The site chosen on the Rathayibacter regulator of ribonuclease activity B domain-containing protein posed a mixed chemical problem. An exposed strand edge, offering backbone hydrogen bonds, lay beside a helix in which a few nonpolar side chains sat among arginines and glutamines. A binder had to pair with the strand and cover the nonpolar patch while accommodating the charges around it. All structures and binding effects described here were computed estimates, still awaiting experimental confirmation.

The target sequence was: MSEQSTAPDTSAVGTPAPGTPVSSAPVSSTPASSRPSALEAQRERAAQQLEVRLRYGDQVCELREVDHFAVFSSRSRARRAGRALVASGFEIAISRLRLRLVLVASHHAAVDEEATTAFLRQVIDAVEREGGRYDGWRAEIVPAH

The starting design, an 83-residue minibinder, was: DYQQRAKLPADENGKKKSLTLTLPKGANFEELLEALKRAFPKHKLDPDPDGIYFRHEGVYFYVKLDPKGRIKISLENPPSDRQ

Structure prediction before any mutation:
Amino acid sequence: MSEQSTAPDTSAVGTPAPGTPVSSAPVSSTPASSRPSALEAQRERAAQQLEVRLRYGDQVCELREVDHFAVFSSRSRARRAGRALVASGFEIAISRLRLRLVLVASHHAAVDEEATTAFLRQVIDAVEREGGRYDGWRAEIVPAH
Amino acid sequence: DYQQRAKLPADENGKKKSLTLTLPKGANFEELLEALKRAFPKHKLDPDPDGIYFRHEGVYFYVKLDPKGRIKISLENPPSDRQ
Repeated sequence: MSEQSTAPDTSAVGTPAPGTPVSSAPVSSTPASSRPSALEAQRERAAQQLEVRLRYGDQVCELREVDHFAVFSSRSRARRAGRALVASGFEIAISRLRLRLVLVASHHAAVDEEATTAFLRQVIDAVEREGGRYDGWRAEIVPAH
Repeated sequence: DYQQRAKLPADENGKKKSLTLTLPKGANFEELLEALKRAFPKHKLDPDPDGIYFRHEGVYFYVKLDPKGRIKISLENPPSDRQ
């Protein structure tokens, strides 16, 4: 047997090839890719929306109902995401629209930059953890008077 | 007063402005649609059974009448391709 000649994995340093799955570690410093994450895309859309809300006189720090929409390929995945969001204080409805399962998550929130970033991160994470696609959000304009 | 009023953003000469929709109380969907056509003559209005979508400055406006016939305005990032 010439297993010794395998010179202990000649690449003694890295036996990374087979099953060196080291890093589920959060690579928070992941460089920007050519395709923005769902959170980055939604934050940019939310910034555009915020500019419009402010011009329209929306009282963006006031609480209002906010509805989030997400699409799933299976009911069990949608239900798992929904349970996580219920645990975080959302109300959940799941229905079929055409050929897709749509989860609607509702809560009350402000829509200023900080609040929007927070709820986008929270909902997108819960949705994507279960293989869904975050599909946007809707909220009324709250006028000053 | 038998009128109701709602402010909407408008864009004229590169300036961001608002305009006021005025409708009678108890207005119906078609009256709302006509008022929006006057307010946004160059926008494509996309009605659905409950309200009217249009895109303005990169966001979608959804304008509808609530059960009491009052104008309600929401902003939305549409889920993928709004029809």

In this design, the binder's sixth strand ran along the target's strand edge, with I73, L75 and N77 pairing through their backbones with target I141, A139 and W137. Binder L75, V59 and F61 covered V52 on the target helix, and K7 and P9 lay against target Y56. Each variant was made from, and compared with, the best design so far, called the parent.

With L8→I and I73→L, the binder was predicted to bind much as before, and neither substitution was kept. Binder L8, in the first strand, had only grazed target Y56, and isoleucine made no lasting contact. L73 preserved the backbone bond to target I141 and added side-chain packing there, to no evident advantage.

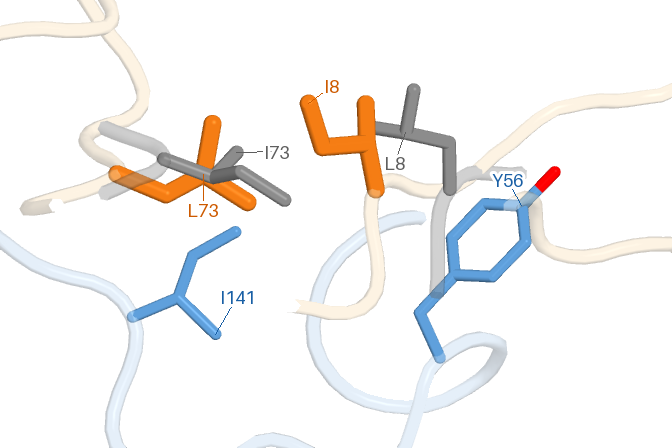
L8→I and I73→L are shown with target Y56 and I141, with old side chains gray, new ones orange and target residues blue. The close-ups each come from a single predicted structure, whose polar contacts are dashed; the discussion ignores those that don't recur across predictions.

The predicted verdict on S74→L with L75→W was unfavorable. L74 spread over target R138, A139 and E140, while W75 kept the leucine's contacts with Q49, V52, R53 and I141 and also reached Y56. However, binder E57 lost its salt bridge to target R55, and N77 its hydrogen bond to Q49. The bulky indole may have disturbed the fit against the helix, although the substitutions were not separated.

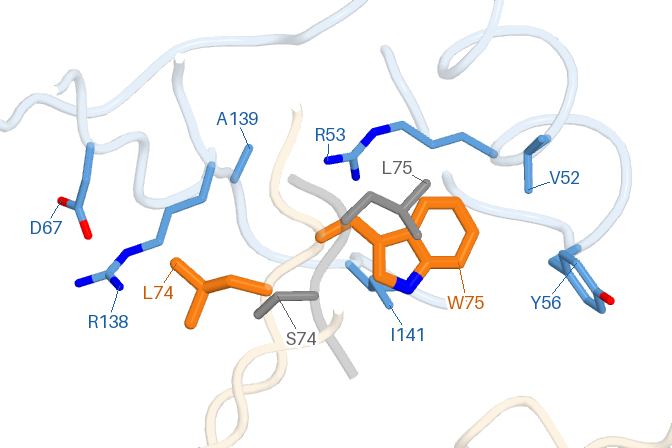
S74→L and L75→W are shown with target V52, R53, Y56, D67, R138, A139 and I141.

With D46→Y and N77→D, the modelled binder held the target more firmly, and this variant became the parent. Position 46, in the third strand, had no persistent target contact as either residue. D77 retained the backbone pairing with target W137, exchanged a hydrogen bond to Q49 for one to Q42, and formed a salt bridge with R45. A carboxylate beside an arginine was the likelier source of the gain, but D46→Y could not be ruled out.

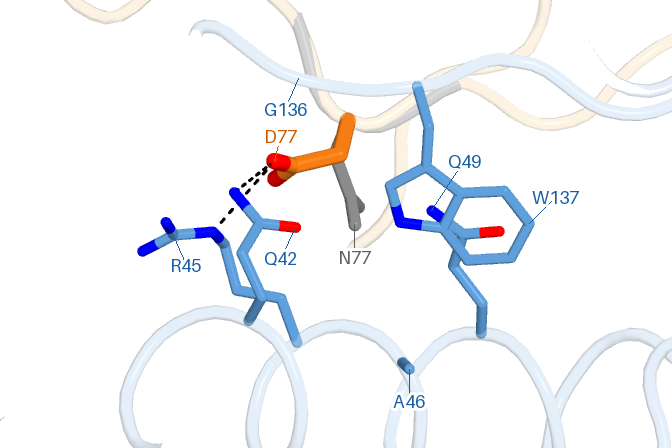
N77→D is shown with target Q42, R45, A46, Q49, G136 and W137.

Once L8→M and P79→Y were introduced, the computed interaction persisted essentially unaltered, and the parent stayed. M8 only brushed target Y56. In the binder's terminal loop, P79 had skimmed target D135, whereas tyrosine lay against R45. Binder R82 gained packing on target F69 and V102, but D77 lost its bonds to Q42 and W137, so gains and losses may have cancelled.

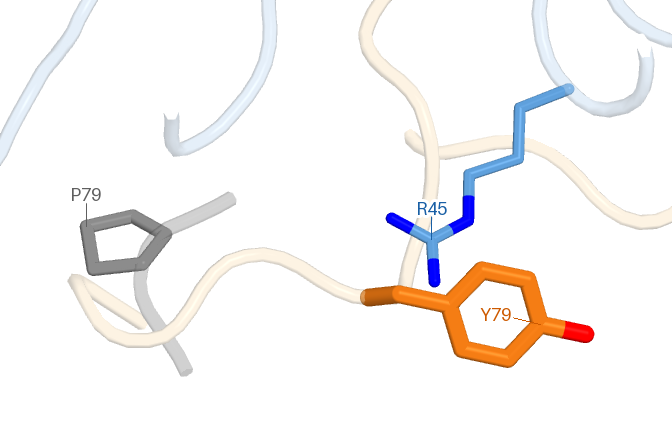
P79→Y is shown with target R45, the old binder overlaid on the new pose.

The binder bearing F61→L was predicted to underperform the parent. In the parent, this fifth-strand phenylalanine lightly touched target V52 and I141, and leucine made no stable contact. The ring perhaps filled space at the edge of the nonpolar patch or supported the binder's own sheet.

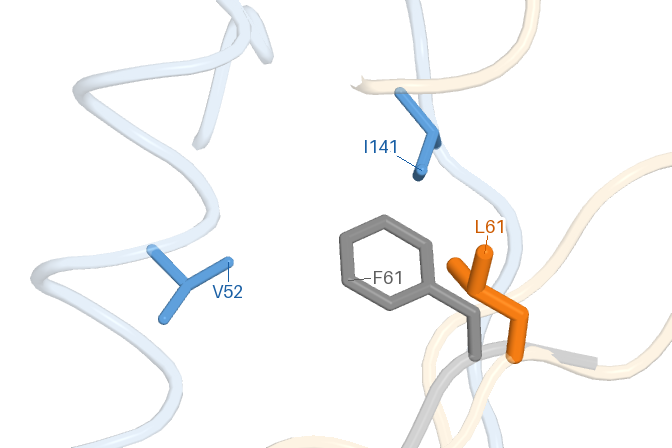
F61→L is shown with target V52 and I141.

The modelled interaction between the target and the S80→A variant suffered. The loop serine had hydrogen-bonded through its backbone to target D135, which alanine scarcely reached. The pose shifted and binder D77 lost its salt bridge to R45, suggesting that a small polar residue here helped seat this end of the binder.

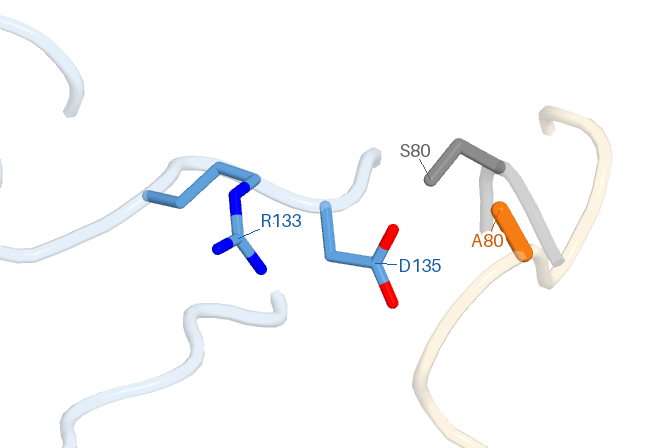
S80→A is shown with target R133 and D135.

With L8→V, the binder was expected to bind about as well as before, and the parent was retained. Neither leucine nor valine maintained a target contact, consistent with the earlier indifference to aliphatic exchanges at this position.

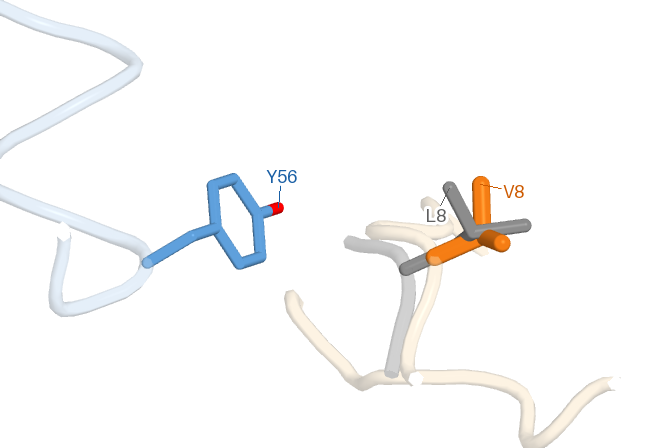
L8→V is shown with target Y56.

The computed verdict on E76→A was favorable, making this variant the new parent. The sixth-strand glutamate had formed a salt bridge with target R138. Alanine gave that up but still packed against the arginine, and its backbone gained a hydrogen bond to target Q49, while binder Y53 now hydrogen-bonded to R138. An unfavorable approach of binder R82 to R138 also disappeared. The smaller side chain may have allowed a fit worth more than the ion pair.

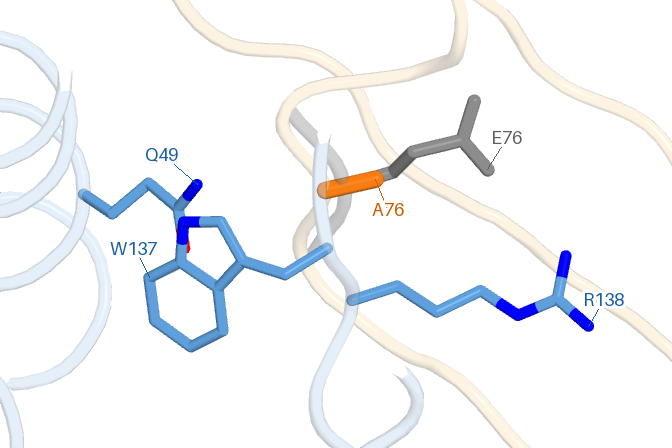
E76→A is shown with target Q49, W137 and R138.

With K16→R and D77→Y, the binder was predicted to hold the target less firmly. K16, in the second strand, had rested against the like-charged target R55, and arginine made no lasting contact. Y77 kept the backbone pairing, packed against target R45 and Q49 and hydrogen-bonded to Q48, but forfeited the R45 salt bridge and the bond to Q42. Binder A76 also lost its bond to Q49. Removal of the carboxylate was a plausible, though not isolated, cause.

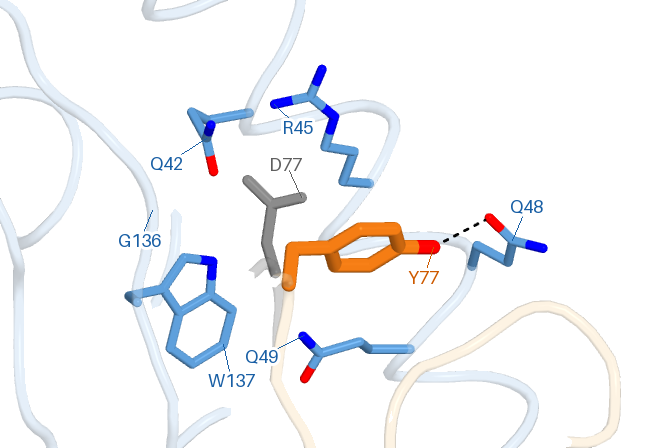
D77→Y is shown with target Q42, R45, Q48, Q49, G136 and W137.

Once F61→E was introduced, the modelled interaction weakened. Like leucine, glutamate lost the ring's light contact with target V52 and I141. Salt bridges appeared from binder D48 to target R138 and from K64 to E65, but the E57–R55 bridge and the A76–Q49 bond were lost. Since both an aliphatic and an acidic replacement fared worse, the ring's size or shape probably mattered.

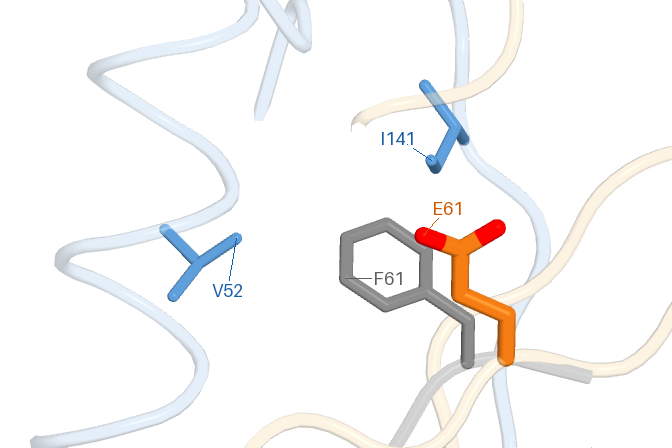
F61→E is shown with target V52 and I141.

The binder bearing S74→Y was predicted to perform like the parent and was not adopted. Serine had only skimmed the target strand, whereas tyrosine lay across R138, A139 and E140 and hydrogen-bonded to E65. Binder K64 and K72 gained salt bridges to the nearby target glutamates, but K16 and E57 lost touch with R55. Position 74 thus had room for a large neutral residue, without net benefit.

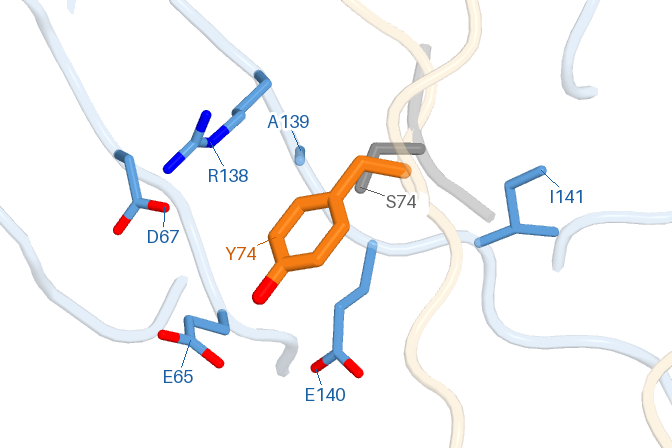
S74→Y is shown with target E65, D67, R138, A139, E140 and I141.

The computed interaction between the target and the variant carrying I73→L and D77→F suffered. L73 again added packing on target I141. F77 rested against R45 and Q48 but lost the salt bridge, the hydrogen bond to Q42 and the backbone pairing with W137. Because I73→L had been tolerated earlier, the loss pointed toward position 77, where a nonpolar ring could not satisfy the polar surroundings.

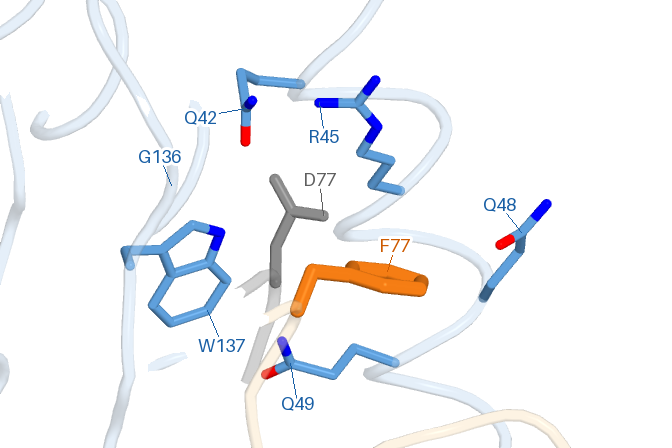
D77→F is shown with target Q42, R45, Q48, Q49, G136 and W137.

With G58→E and S80→N, the binder was expected to bind much as before, so the parent stood. Loop position 58 only grazed target Q48 as either residue. N80 gave up the serine's hydrogen bonds to target R133 and D135, and binder D77 lost its R45 bridge while gaining a bond to Q49. Similar losses had accompanied the decline with S80→A, so these bonds were not indispensable, and the contacts did not fully explain the difference.

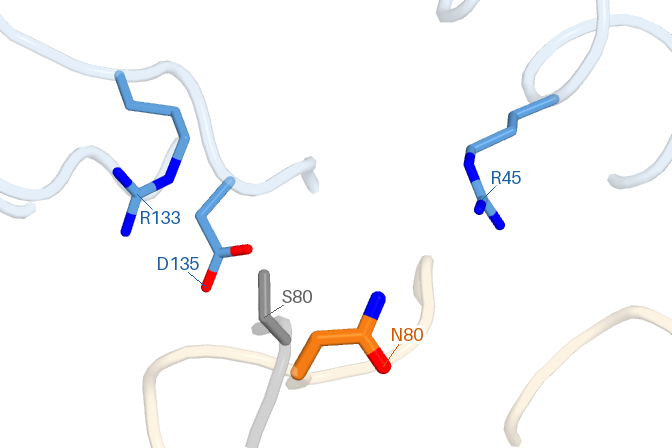
S80→N is shown with target R45, R133 and D135.

The predicted verdict on S74→D with S80→T was strongly unfavorable. T80 preserved the serine's hydrogen bonds to target R133 and D135. D74 formed a salt bridge with target R138 but also sat close to the like-charged E140. Repulsion there might have outweighed the new ion pair, although a cost from the branched threonine could not be excluded.

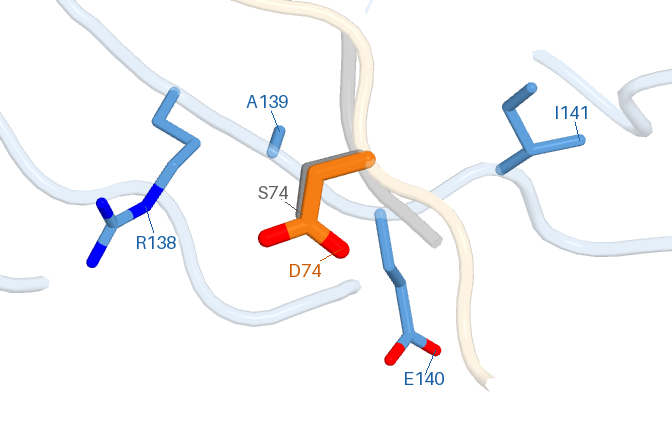
S74→D is shown with target R138, A139, E140 and I141.

With I73→P, the modelled binder held the target about as firmly, and the substitution was not kept. Proline packed against target I141 and maintained the backbone bond, presumably through its carbonyl, since it has no amide hydrogen. Peripheral contacts reshuffled, with binder K17 bonding to target Y56 and E57 releasing R55.

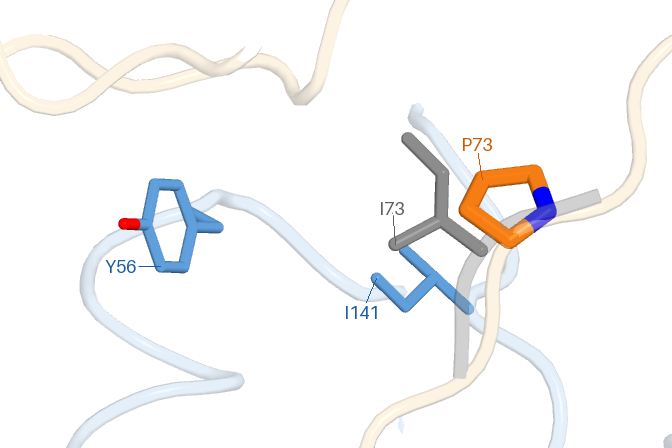
I73→P is shown with target Y56 and I141.

Once L75→Y and D77→Y were introduced together, the predicted interaction weakened sharply. The substitutions removed both the leucine packed between the target's helix and strand and the carboxylate facing R45. No reliable binding arrangement emerged, so the tyrosines could not be assigned contacts.

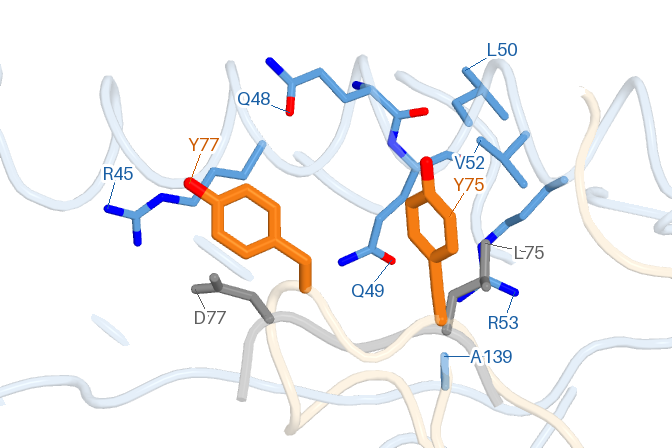
L75→Y and D77→Y, overlaid on the parent's pose, are shown with target R45, Q48, Q49, L50, V52, R53 and A139.

The binder bearing L75→Y alone was predicted to fall far below the parent, again without a dependable pose. This substitution was therefore sufficient for a large loss. Leucine had nestled among target Q49, V52, R53 and I141, where a rigid ring with a polar hydroxyl was probably hard to accommodate. The decline of the W75 variant agreed with a recess poorly suited to large aromatics.

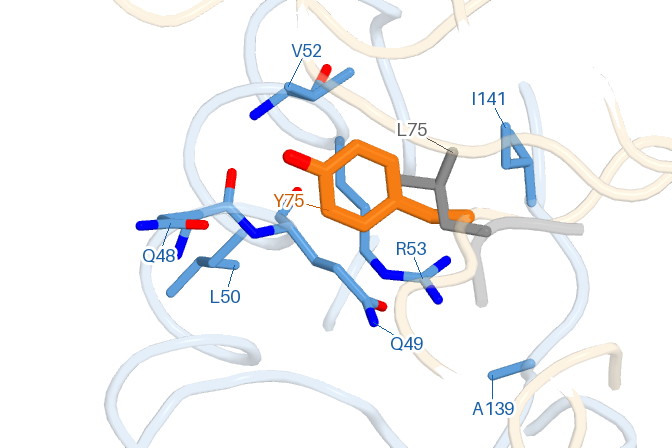
L75→Y, overlaid on the parent's pose, is shown with target Q48, Q49, L50, V52, R53, A139 and I141.

The computed interaction between the target and the P9→A variant benefited, and the substitution was kept. Proline had packed against target Y56, whereas alanine only brushed R55, Y56 and G57. Neighboring binder L8, however, now packed against target Y56, I141 and P143, and K16 no longer lay beside the like-charged R55. Relieving proline's backbone constraint may have let the first strand settle onto the target.

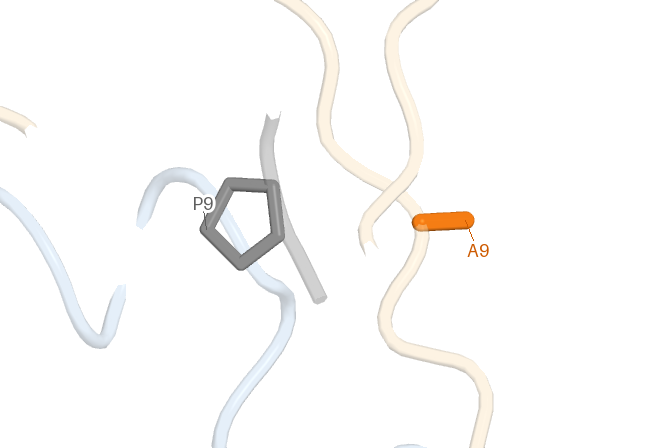
P9→A is shown with the old binder overlaid on the new pose, with no target residue near enough to be drawn.

This variant, combining P9→A, D46→Y, E76→A and N77→D, was the best overall, with a confidently modelled interface and far better predicted binding than the starting design.

Its sequence was: DYQQRAKLAADENGKKKSLTLTLPKGANFEELLEALKRAFPKHKLYPDPDGIYFRHEGVYFYVKLDPKGRIKISLADPPSDRQ

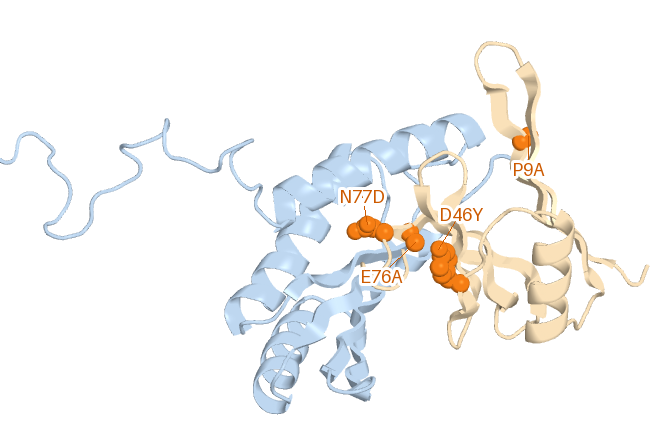
The final complex is shown with the target pale blue, the binder pale orange and side chains that differ from the start as orange spheres.

Taken together, the predictions favored a binder strand paired with target I141, A139 and W137 through positions 73, 75 and 77. They called for leucine at 75, between helix and strand, alanine rather than glutamate at 76, and aspartate at 77, facing target R45 and Q42. Phenylalanine was preferred at 61, beside the nonpolar patch, and a small polar residue suited 80. Alanine in place of proline at 9 accompanied packing of binder L8 against target Y56, I141 and P143. Position 73 accepted several nonpolar side chains, and 74 either serine or tyrosine.

The predictions disfavored large aromatics at 75, loss of the ring at 61 and alanine at 80. On the less direct evidence of paired substitutions, they also argued against aromatics at 77 and an acid at 74, next to target E140. Additional packing or salt bridges did not in themselves improve predicted binding, which appeared to depend more on side chains that let the strands lie comfortably against the target.